# Designing a minibinder against phytanoyl-CoA dioxygenase

The target is a phytanoyl-CoA dioxygenase from Aspergillus, possibly just one domain of the enzyme. Its site combines strands, loops and greasy helical surfaces, and the 64-residue binder meets it with a helix and strands of its own.

Target sequence: MEGLTPSQLAFFRENGYLVIPDYLSPEEITSLLTETTTLLDNFPLDSHPLTKFTTGDDATNKNETHVGDDYFLTSGDKIRFFFEPDAFSPTPDLATGKPTLLKPKQLAINKIGHALHALSPPFEHVSLNARNAAIARSLGFVDPRVLQSMVICKQPGIGGAVPPHRDSEFLMRTR

Starting binder: MTRAERLARAAERGQALADALRERFPEPGSDPLPIVDDGDDDDPPVAAFMLDARGRLIIPVDRS

A model of the two together, with the target as the first chain:
Amino acid sequence: MEGLTPSQLAFFRENGYLVIPDYLSPEEITSLLTETTTLLDNFPLDSHPLTKFTTGDDATNKNETHVGDDYFLTSGDKIRFFFEPDAFSPTPDLATGKPTLLKPKQLAINKIGHALHALSPPFEHVSLNARNAAIARSLGFVDPRVLQSMVICKQPGIGGAVPPHRDSEFLMRTR
Amino acid sequence: MTRAERLARAAERGQALADALRERFPEPGSDPLPIVDDGDDDDPPVAAFMLDARGRLIIPVDRS
Repeated sequence: MEGLTPSQLAFFRENGYLVIPDYLSPEEITSLLTETTTLLDNFPLDSHPLTKFTTGDDATNKNETHVGDDYFLTSGDKIRFFFEPDAFSPTPDLATGKPTLLKPKQLAINKIGHALHALSPPFEHVSLNARNAAIARSLGFVDPRVLQSMVICKQPGIGGAVPPHRDSEFLMRTR
Repeated sequence: MTRAERLARAAERGQALADALRERFPEPGSDPLPIVDDGDDDDPPVAAFMLDARGRLIIPVDRS
């Protein structure tokens, strides 16, 4: 694998970004979108740590804050699901005392991370390959490694029939 | 910092990058914004590779 062409590298250095069209095959695109949909359909909402603190405590309770911090901070070798900031009603369900999710769970997640490259075969395929490594070496990295990976979910706007996750983006950070 | 803390900070920077790209270029894979890298520890430089739903690879600047 040769990585970036001299023209591509010059463009990157002059302009501060580079776009390579047609980098993923249609099969790779379909595989990533299908995997994302499967992950969102299958994660267990009832056992998610942020849905368990429902006994009248508000979102500022120290236990809930500590649980969310730990969930995020220990996600580096996991596939974890992070709710958008306004996913839950400000008041718990009066009958159960549990948080009320304002959307179906699949539409309430804004990020999946942070080890898809290591734990999901479709994401591993597009992350851990000679093609990406050659590009990183063109940028000056000697032994490139993926540090973390995430899917950023763009949730549909109001009222439209927007297919879920069509606008999702997969971000890898490499050193 | 611990490894977990370094990964958490890297994830926050990755989220900030993705949000900045989405805000400036609402169509995925359009022209990206430059990366903001806080560069405040011993970690080596990092690069961000974004793959969009149209199959493009987008490499924003990650300079320190």

All structures and binding outcomes here are computed, with nothing measured in the lab. Each mutant is built on the working design, the best so far, and replaces it only if predicted to be better. Mutations are always in the binder and come in pairs, so their separate effects are uncertain.

## Helix 1 and strands 2 and 3

Binder R56 lies against target V19 and P21, while I59 touches F12 and pairs its backbone with L18. How does R56H+I59F affect recognition?

Prediction: Recognition suffers. H56 adds a hydrogen bond to the target's D22 backbone, and F59 reaches L4, I20 and I135. However, the binder shifts and helix 1 loses contacts, which may outweigh those gains.

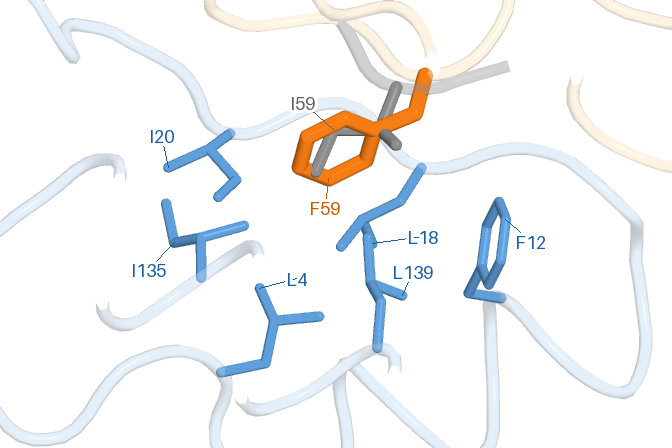
I59F beside target F12, L18, I20 and I135, with the old side chain gray, the new one orange and target residues blue. Dashes in these pictures mark polar contacts in a single prediction; the text counts only contacts that most of the models share.

Binder Q15 grazes target K111 and M150; F49 nestles against N132, I135, A136, L139 and M172. True or false: Q15L+F49A changes binding very little?

Prediction: False; binding deteriorates. L15 meets target K111 and I152, but A49 makes almost no contact. A methyl group probably cannot cover this largely hydrophobic patch.

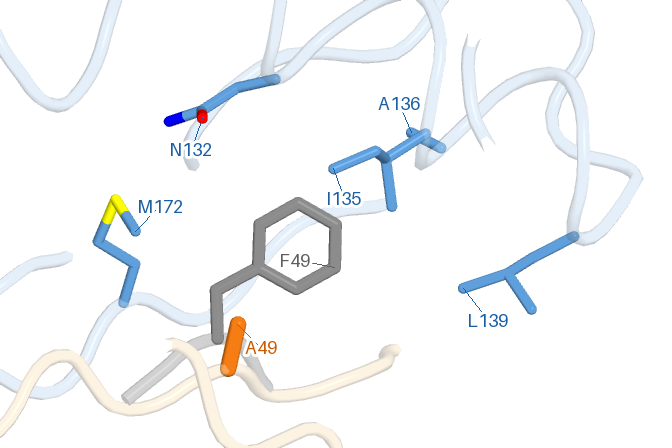
F49A with target N132, I135, A136, L139 and M172.

Binder A10 makes a backbone hydrogen bond to target R173, and R63 has no lasting partner. Does A10Y+R63Y hurt or help binding?

Prediction: Neither. Y10 trades the R173 bond for contacts with target L147, Q148 and R175, perhaps an even exchange. Y63 stays unengaged.

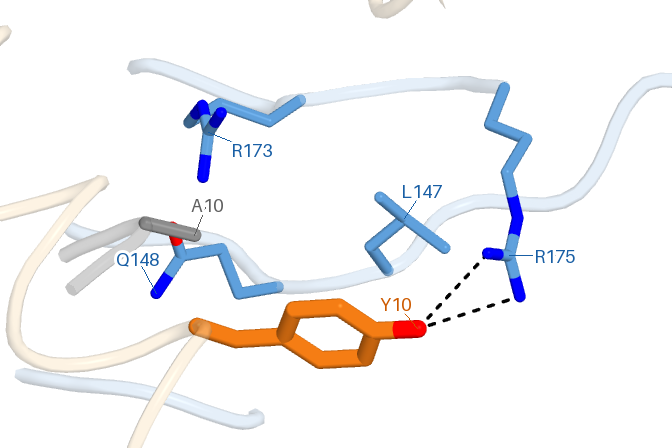
A10Y with target L147, Q148, R173 and R175.

Binder R13 brushes target R173, and I59 rests on F12 and L18. What does R13K+I59Y do to recognition?

Prediction: Recognition looks essentially the same. In a shifted pose, K13 meets target L147, and Y59 touches F12, L139 and F141. New salt bridges to target E124 may offset the contacts helix 1 loses.

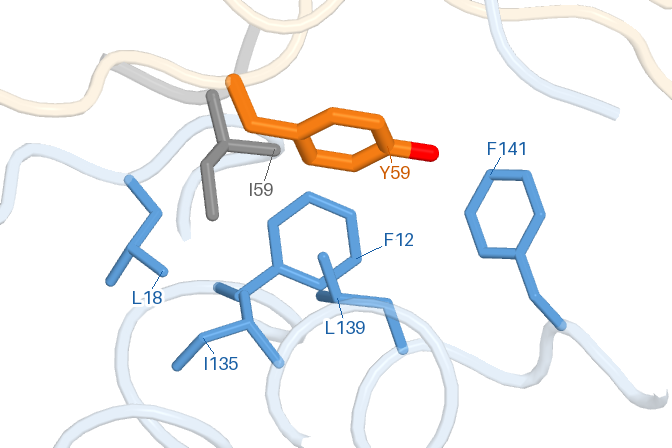
I59Y with target F12, L18, L139 and F141.

## Helix 1 and strands 1 and 3

Binder R22 leans on target K154, while R13 only skims R173. True or false: R13K+R22Y leaves binding much as it is?

Prediction: True. K13 remains marginal. Y22 adds target D167 and E169, but binder L7 and L17 lose contacts, possibly cancelling the benefit.

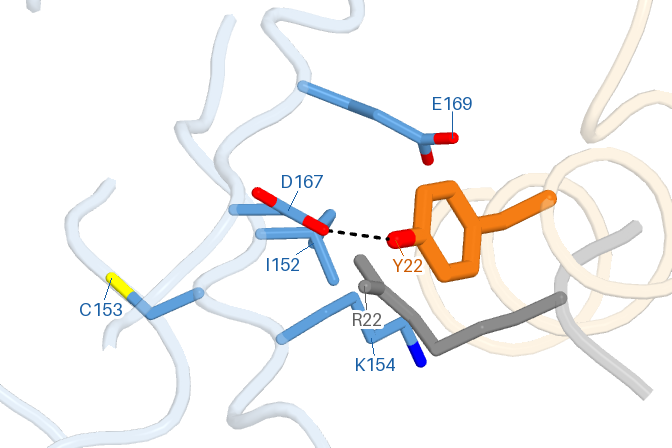
R22Y with target K154, D167 and E169.

Binder D31 and L33, in strand 1, have no steady target partners. Does D31N+L33I hurt or help?

Prediction: It helps binding, and this mutant becomes the working design. The pose changes: N31 touches target F123 and hydrogen-bonds to S149 and the M150 backbone, while I33 meets S127 and V146. Binder Q15 now engages target Q148 and M150. Unlike aspartate, asparagine is neutral and can donate hydrogen bonds, and isoleucine favors strands; either could help seat this segment.

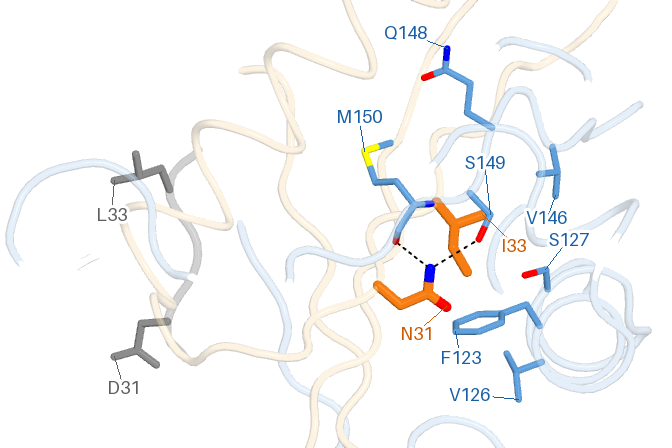
D31N+L33I with target F123, S127, V146, S149 and M150, the old binder laid onto the new pose.

Binder L57 sits against target I20 and Y23, and I59 against F12; both make backbone bonds to the target. How does L57I+I59D affect recognition?

Prediction: Recognition suffers badly. The model cannot place the binder reliably, so new contacts are unknown. A charge in greasy surroundings is a plausible cause, though altered branching at 57 may contribute.

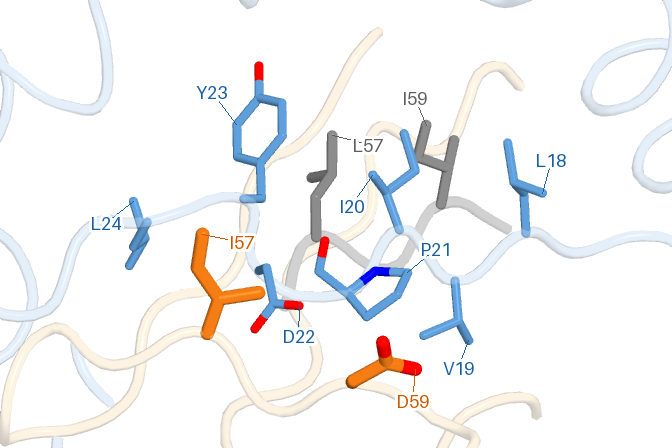
L57I+I59D with target L18, I20 and Y23, the mutant laid onto the earlier design's pose.

Binder I33 contacts target S127 and V146, and R56 covers V19 and P21. True or false: I33K+R56N makes little difference to binding?

Prediction: False; binding deteriorates sharply. K33 finds no stable partner, and N56 bonds to the target's D22 backbone but leaves V19. The binder moves and regains some starting contacts, suggesting that lysine cannot hold strand 1 in place.

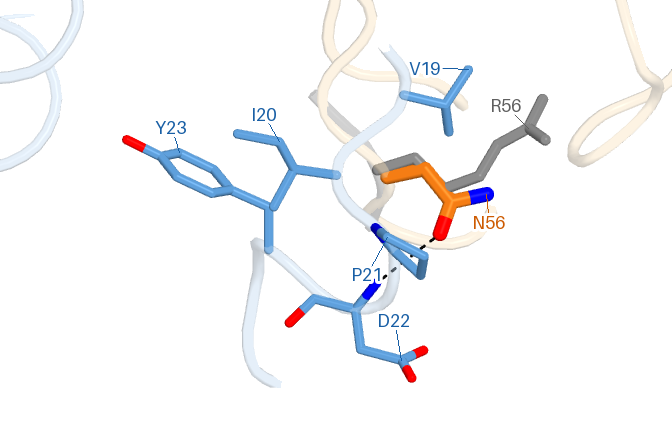
R56N with target V19, P21 and D22.

Binder I35 fits against target F141, P144 and V146; V36 touches L147 and pairs with the R145 backbone. Does I35V+V36D hurt or help binding?

Prediction: It hurts greatly. The pose shifts, leaving both residues just brushing target R175. Less hydrophobic bulk and aspartate's poor strand preference may together undo the pairing.

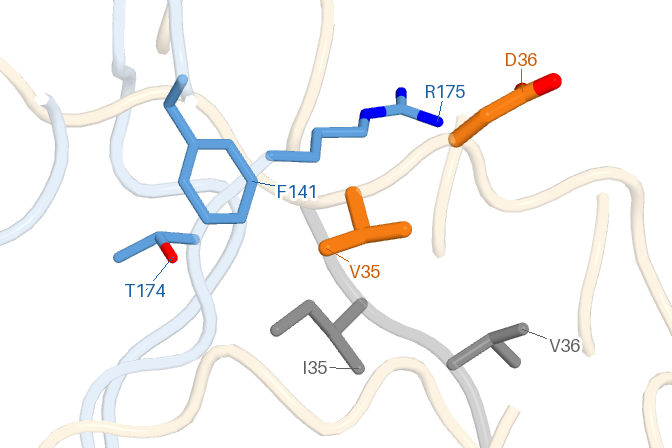
I35V+V36D with target F141, T174 and R175, the old binder laid onto the new pose.

## The loop before strand 1 and the hydrophobic patches

Binder E27 skims target Q155, and F49 covers N132, I135, A136 and L139. What happens to recognition with E27F+F49L?

Prediction: Recognition suffers severely. The binder shifts, F27 hardly reaches the target, and L49 keeps only N132. Hydrophobicity alone seems insufficient at 49 without the ring's breadth.

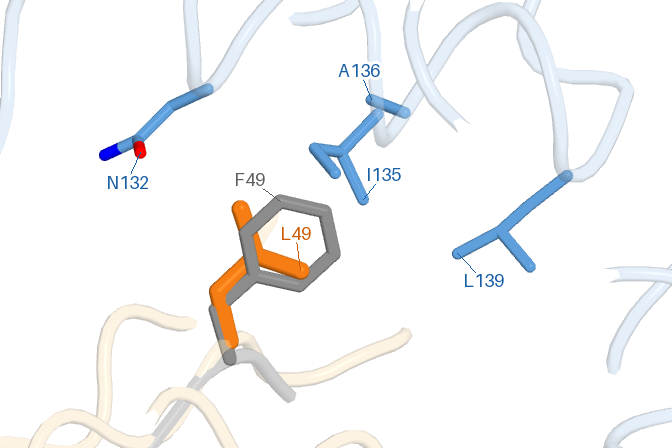
F49L with target N132, I135, A136 and L139.

Binder Q15 hydrogen-bonds to target Q148 and touches M150, while S30 pairs with the I152 backbone. True or false: Q15P+S30D barely alters binding?

Prediction: False; binding deteriorates greatly. P15 meets target K111 and I152 in a new pose, and the loop's backbone bonds to I152 disappear. Proline lacks glutamine's polar tip and may distort the helix; aspartate may also unsettle the loop.

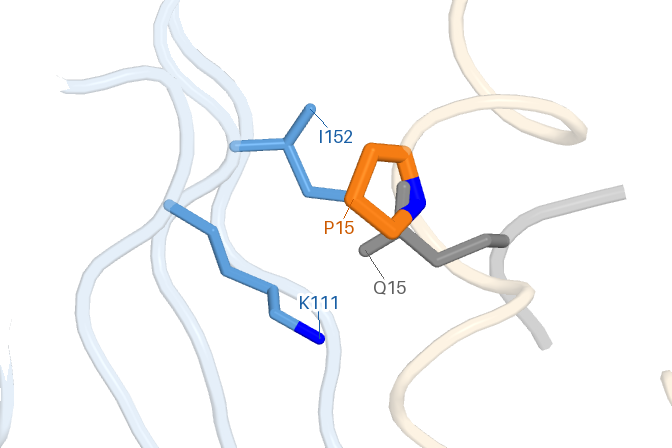
Q15P with target K111 and I152, the old binder laid onto the new pose.

Binder G29 bonds to the target's I152 backbone, and F49 occupies the patch around I135. Does G29R+F49M hurt or help binding?

Prediction: It hurts a great deal. M49 keeps much of the patch but misses target L139. The pose shifts, and both R29 and S30 let go of I152. The loop may need a backbone shape that glycine adopts most easily.

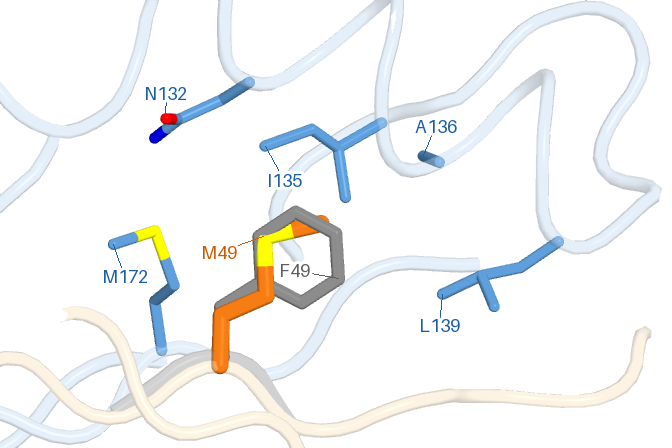
F49M with target N132, I135, A136, L139 and M172.

Binder P34 touches target L147, Q148 and M150, with a backbone bond to L147; L57 rests on I20 and Y23. How does P34L+L57K affect recognition?

Prediction: Recognition suffers. K57 keeps those partners and adds target I135 and a hydrogen bond to N132. The binder shifts, however, and L34 faces S127 and S149. Proline may be what keeps strand 1 aligned.

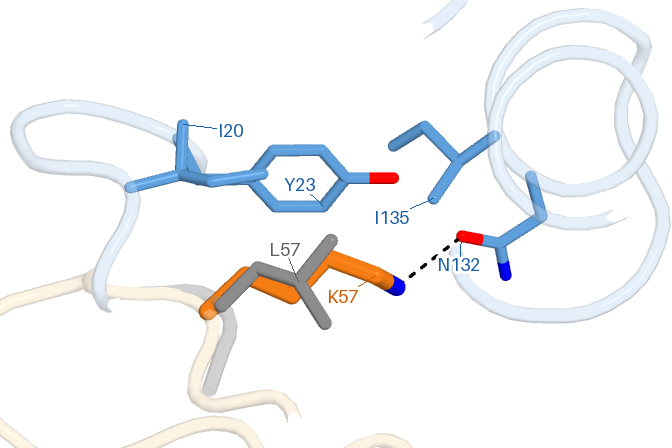
L57K with target I20, Y23, N132 and I135.

## Strand ends and the helix flank

Binder N31 touches target F123 and hydrogen-bonds to S149 and M150; V61 contacts F12 and pairs with G16. True or false: N31L+V61M has little effect on binding?

Prediction: False; binding deteriorates. L31 lies against target F123 and M150 without the hydrogen bonds, and M61 keeps only F12. Greasy contact apparently does not make up for the polar links lost at both positions.

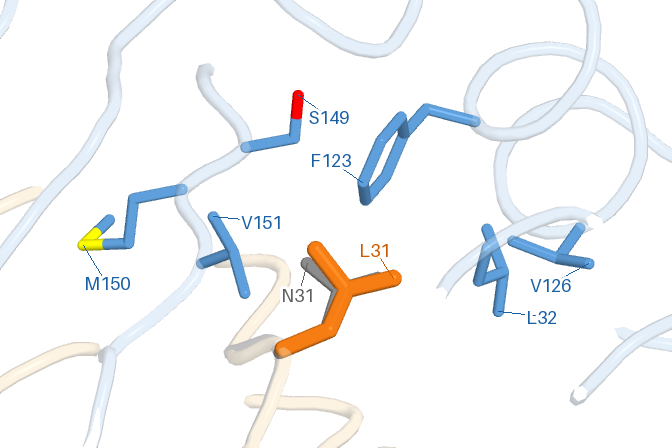
N31L with target F123, S149 and M150.

Binder A16 makes no regular target contact, and R22 lies on target I152. Does A16R+R22F hurt or help binding?

Prediction: It helps, and the pair is carried forward. R16 stays free, while F22 covers target I152 and K154. A neutral ring plausibly suits isoleucine and lysine's carbon chain better than a positive charge does. Tyrosine here brought no net gain in the earlier pose, so context may matter.

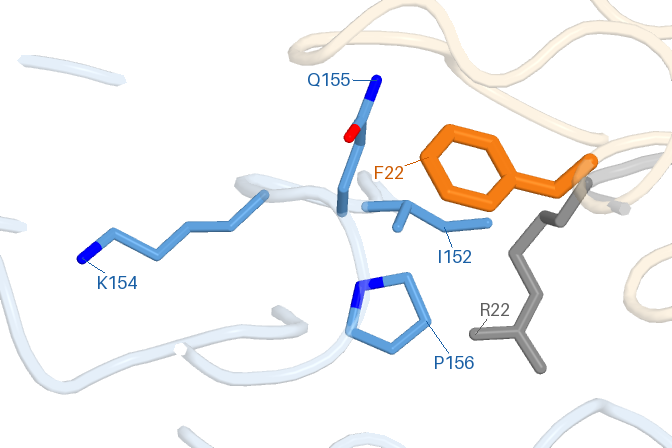
R22F with target I152, K154 and Q155.

Binder D43 has no settled partner, and P60 touches target F170. What does D43E+P60M do to recognition?

Prediction: Recognition improves, and this becomes the working design. E43 remains unengaged, while M60 lies on target Y17. Methionine's flexible chain may fit that ring well, and removing proline may relax strand 3.

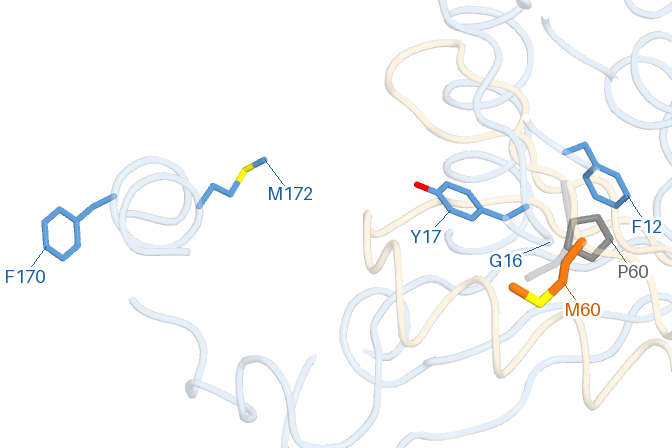
P60M with target F12, Y17 and F170.

Binder I59 pairs with the target's L18 backbone, and M60 rests on Y17. True or false: I59S+M60V changes binding very little?

Prediction: False; binding deteriorates steeply. S59 keeps the backbone bond, but V60 leaves Y17, and strand 1 loses contacts too. Both side chains shrink, probably leaving too little nonpolar surface to steady strand 3.

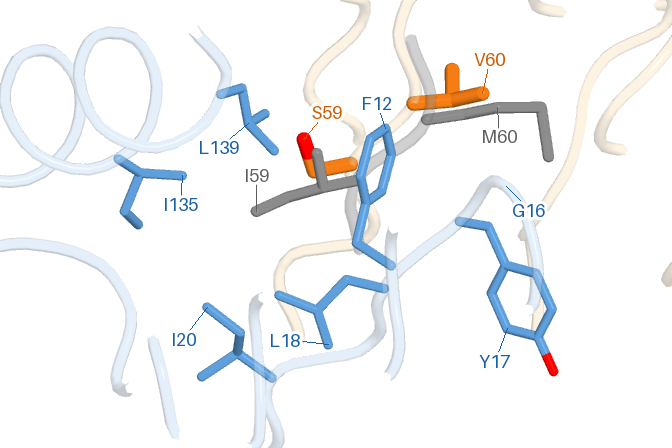
I59S+M60V with target F12, G16, Y17 and L18.

Binder F22 now contacts target I152 and Q155, and S30 bonds to the I152 backbone. Does F22Y+S30M hurt or help binding?

Prediction: It hurts. Y22 adds target P156 and bonds to the K154 and Q155 backbones, and M30 keeps its pairing, so local contacts do not explain the drop. Elsewhere, binder Q15 loses hydrogen bonds to target K111 and H114.

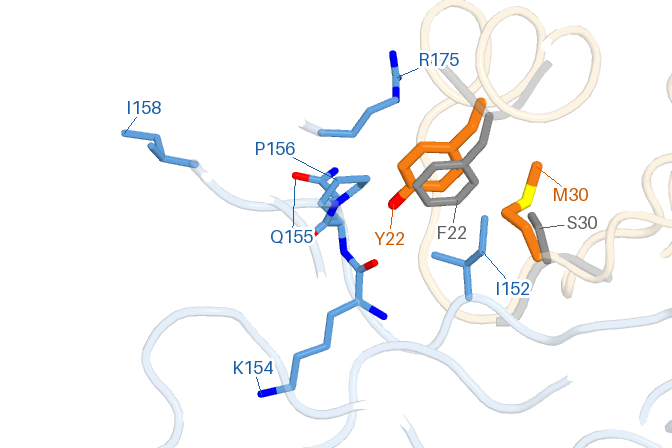
F22Y+S30M with target I152, K154, Q155 and P156.

Binder P34 lies along target L147, Q148 and M150, while A53 grazes I29 and L33. How does P34I+A53V affect recognition?

Prediction: Recognition suffers. V53 still makes little contact. I34 faces target S127, V146 and S149, and binder N31 replaces G29 and S30 in pairing with I152. As with leucine at 34, the strand appears to slip out of register.

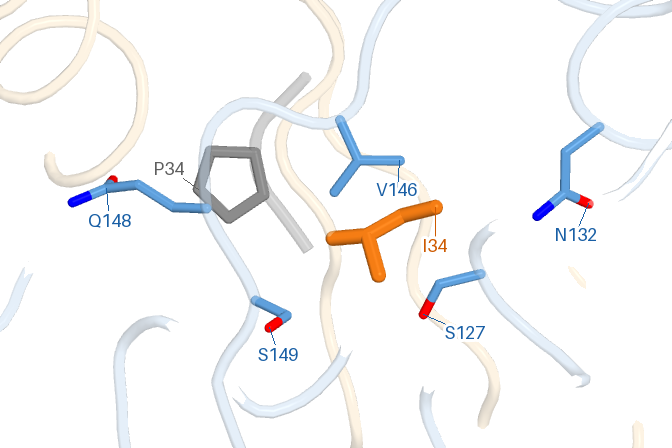
P34I with target S127, V146 and S149, the old binder laid onto the new pose.

## What the target wants

The best design carries A16R+R22F+D31N+L33I+D43E+P60M. It is predicted to bind far better than the start, with a confidently modelled interface.

Final binder: MTRAERLARAAERGQRLADALFERFPEPGSNPIPIVDDGDDDEPPVAAFMLDARGRLIIMVDRS

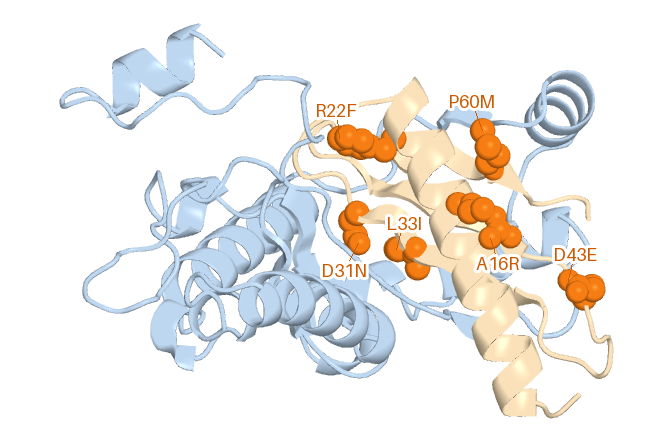
The final complex, with the target pale blue, the binder pale orange and side chains that differ from the start as orange spheres.

The predictions favor backbone pairing along two target stretches, L18 to L24 and D143 to I152. Along the latter, they favor binder G29 and S30 in the loop, a neutral hydrogen-bonding N31, proline at 34, and branched hydrophobic residues at 33, 35 and 36.

Elsewhere, they favor phenylalanine at 49 against target I135 and L139, and at 22 against I152. Binder Q15 supplies polar contacts to target K111, H114 and Q148. Strand 3 seems best served by leucine at 57, a sizeable uncharged residue at 59, methionine at 60 reaching target Y17, and valine at 61.

Though drawn from paired mutations, the results argue against charges at 33, 36, 57 or 59, shrinking 49 or 59, and replacing G29 or P34. Extra local contacts often bring no predicted gain when the rest of the interface loses its hold.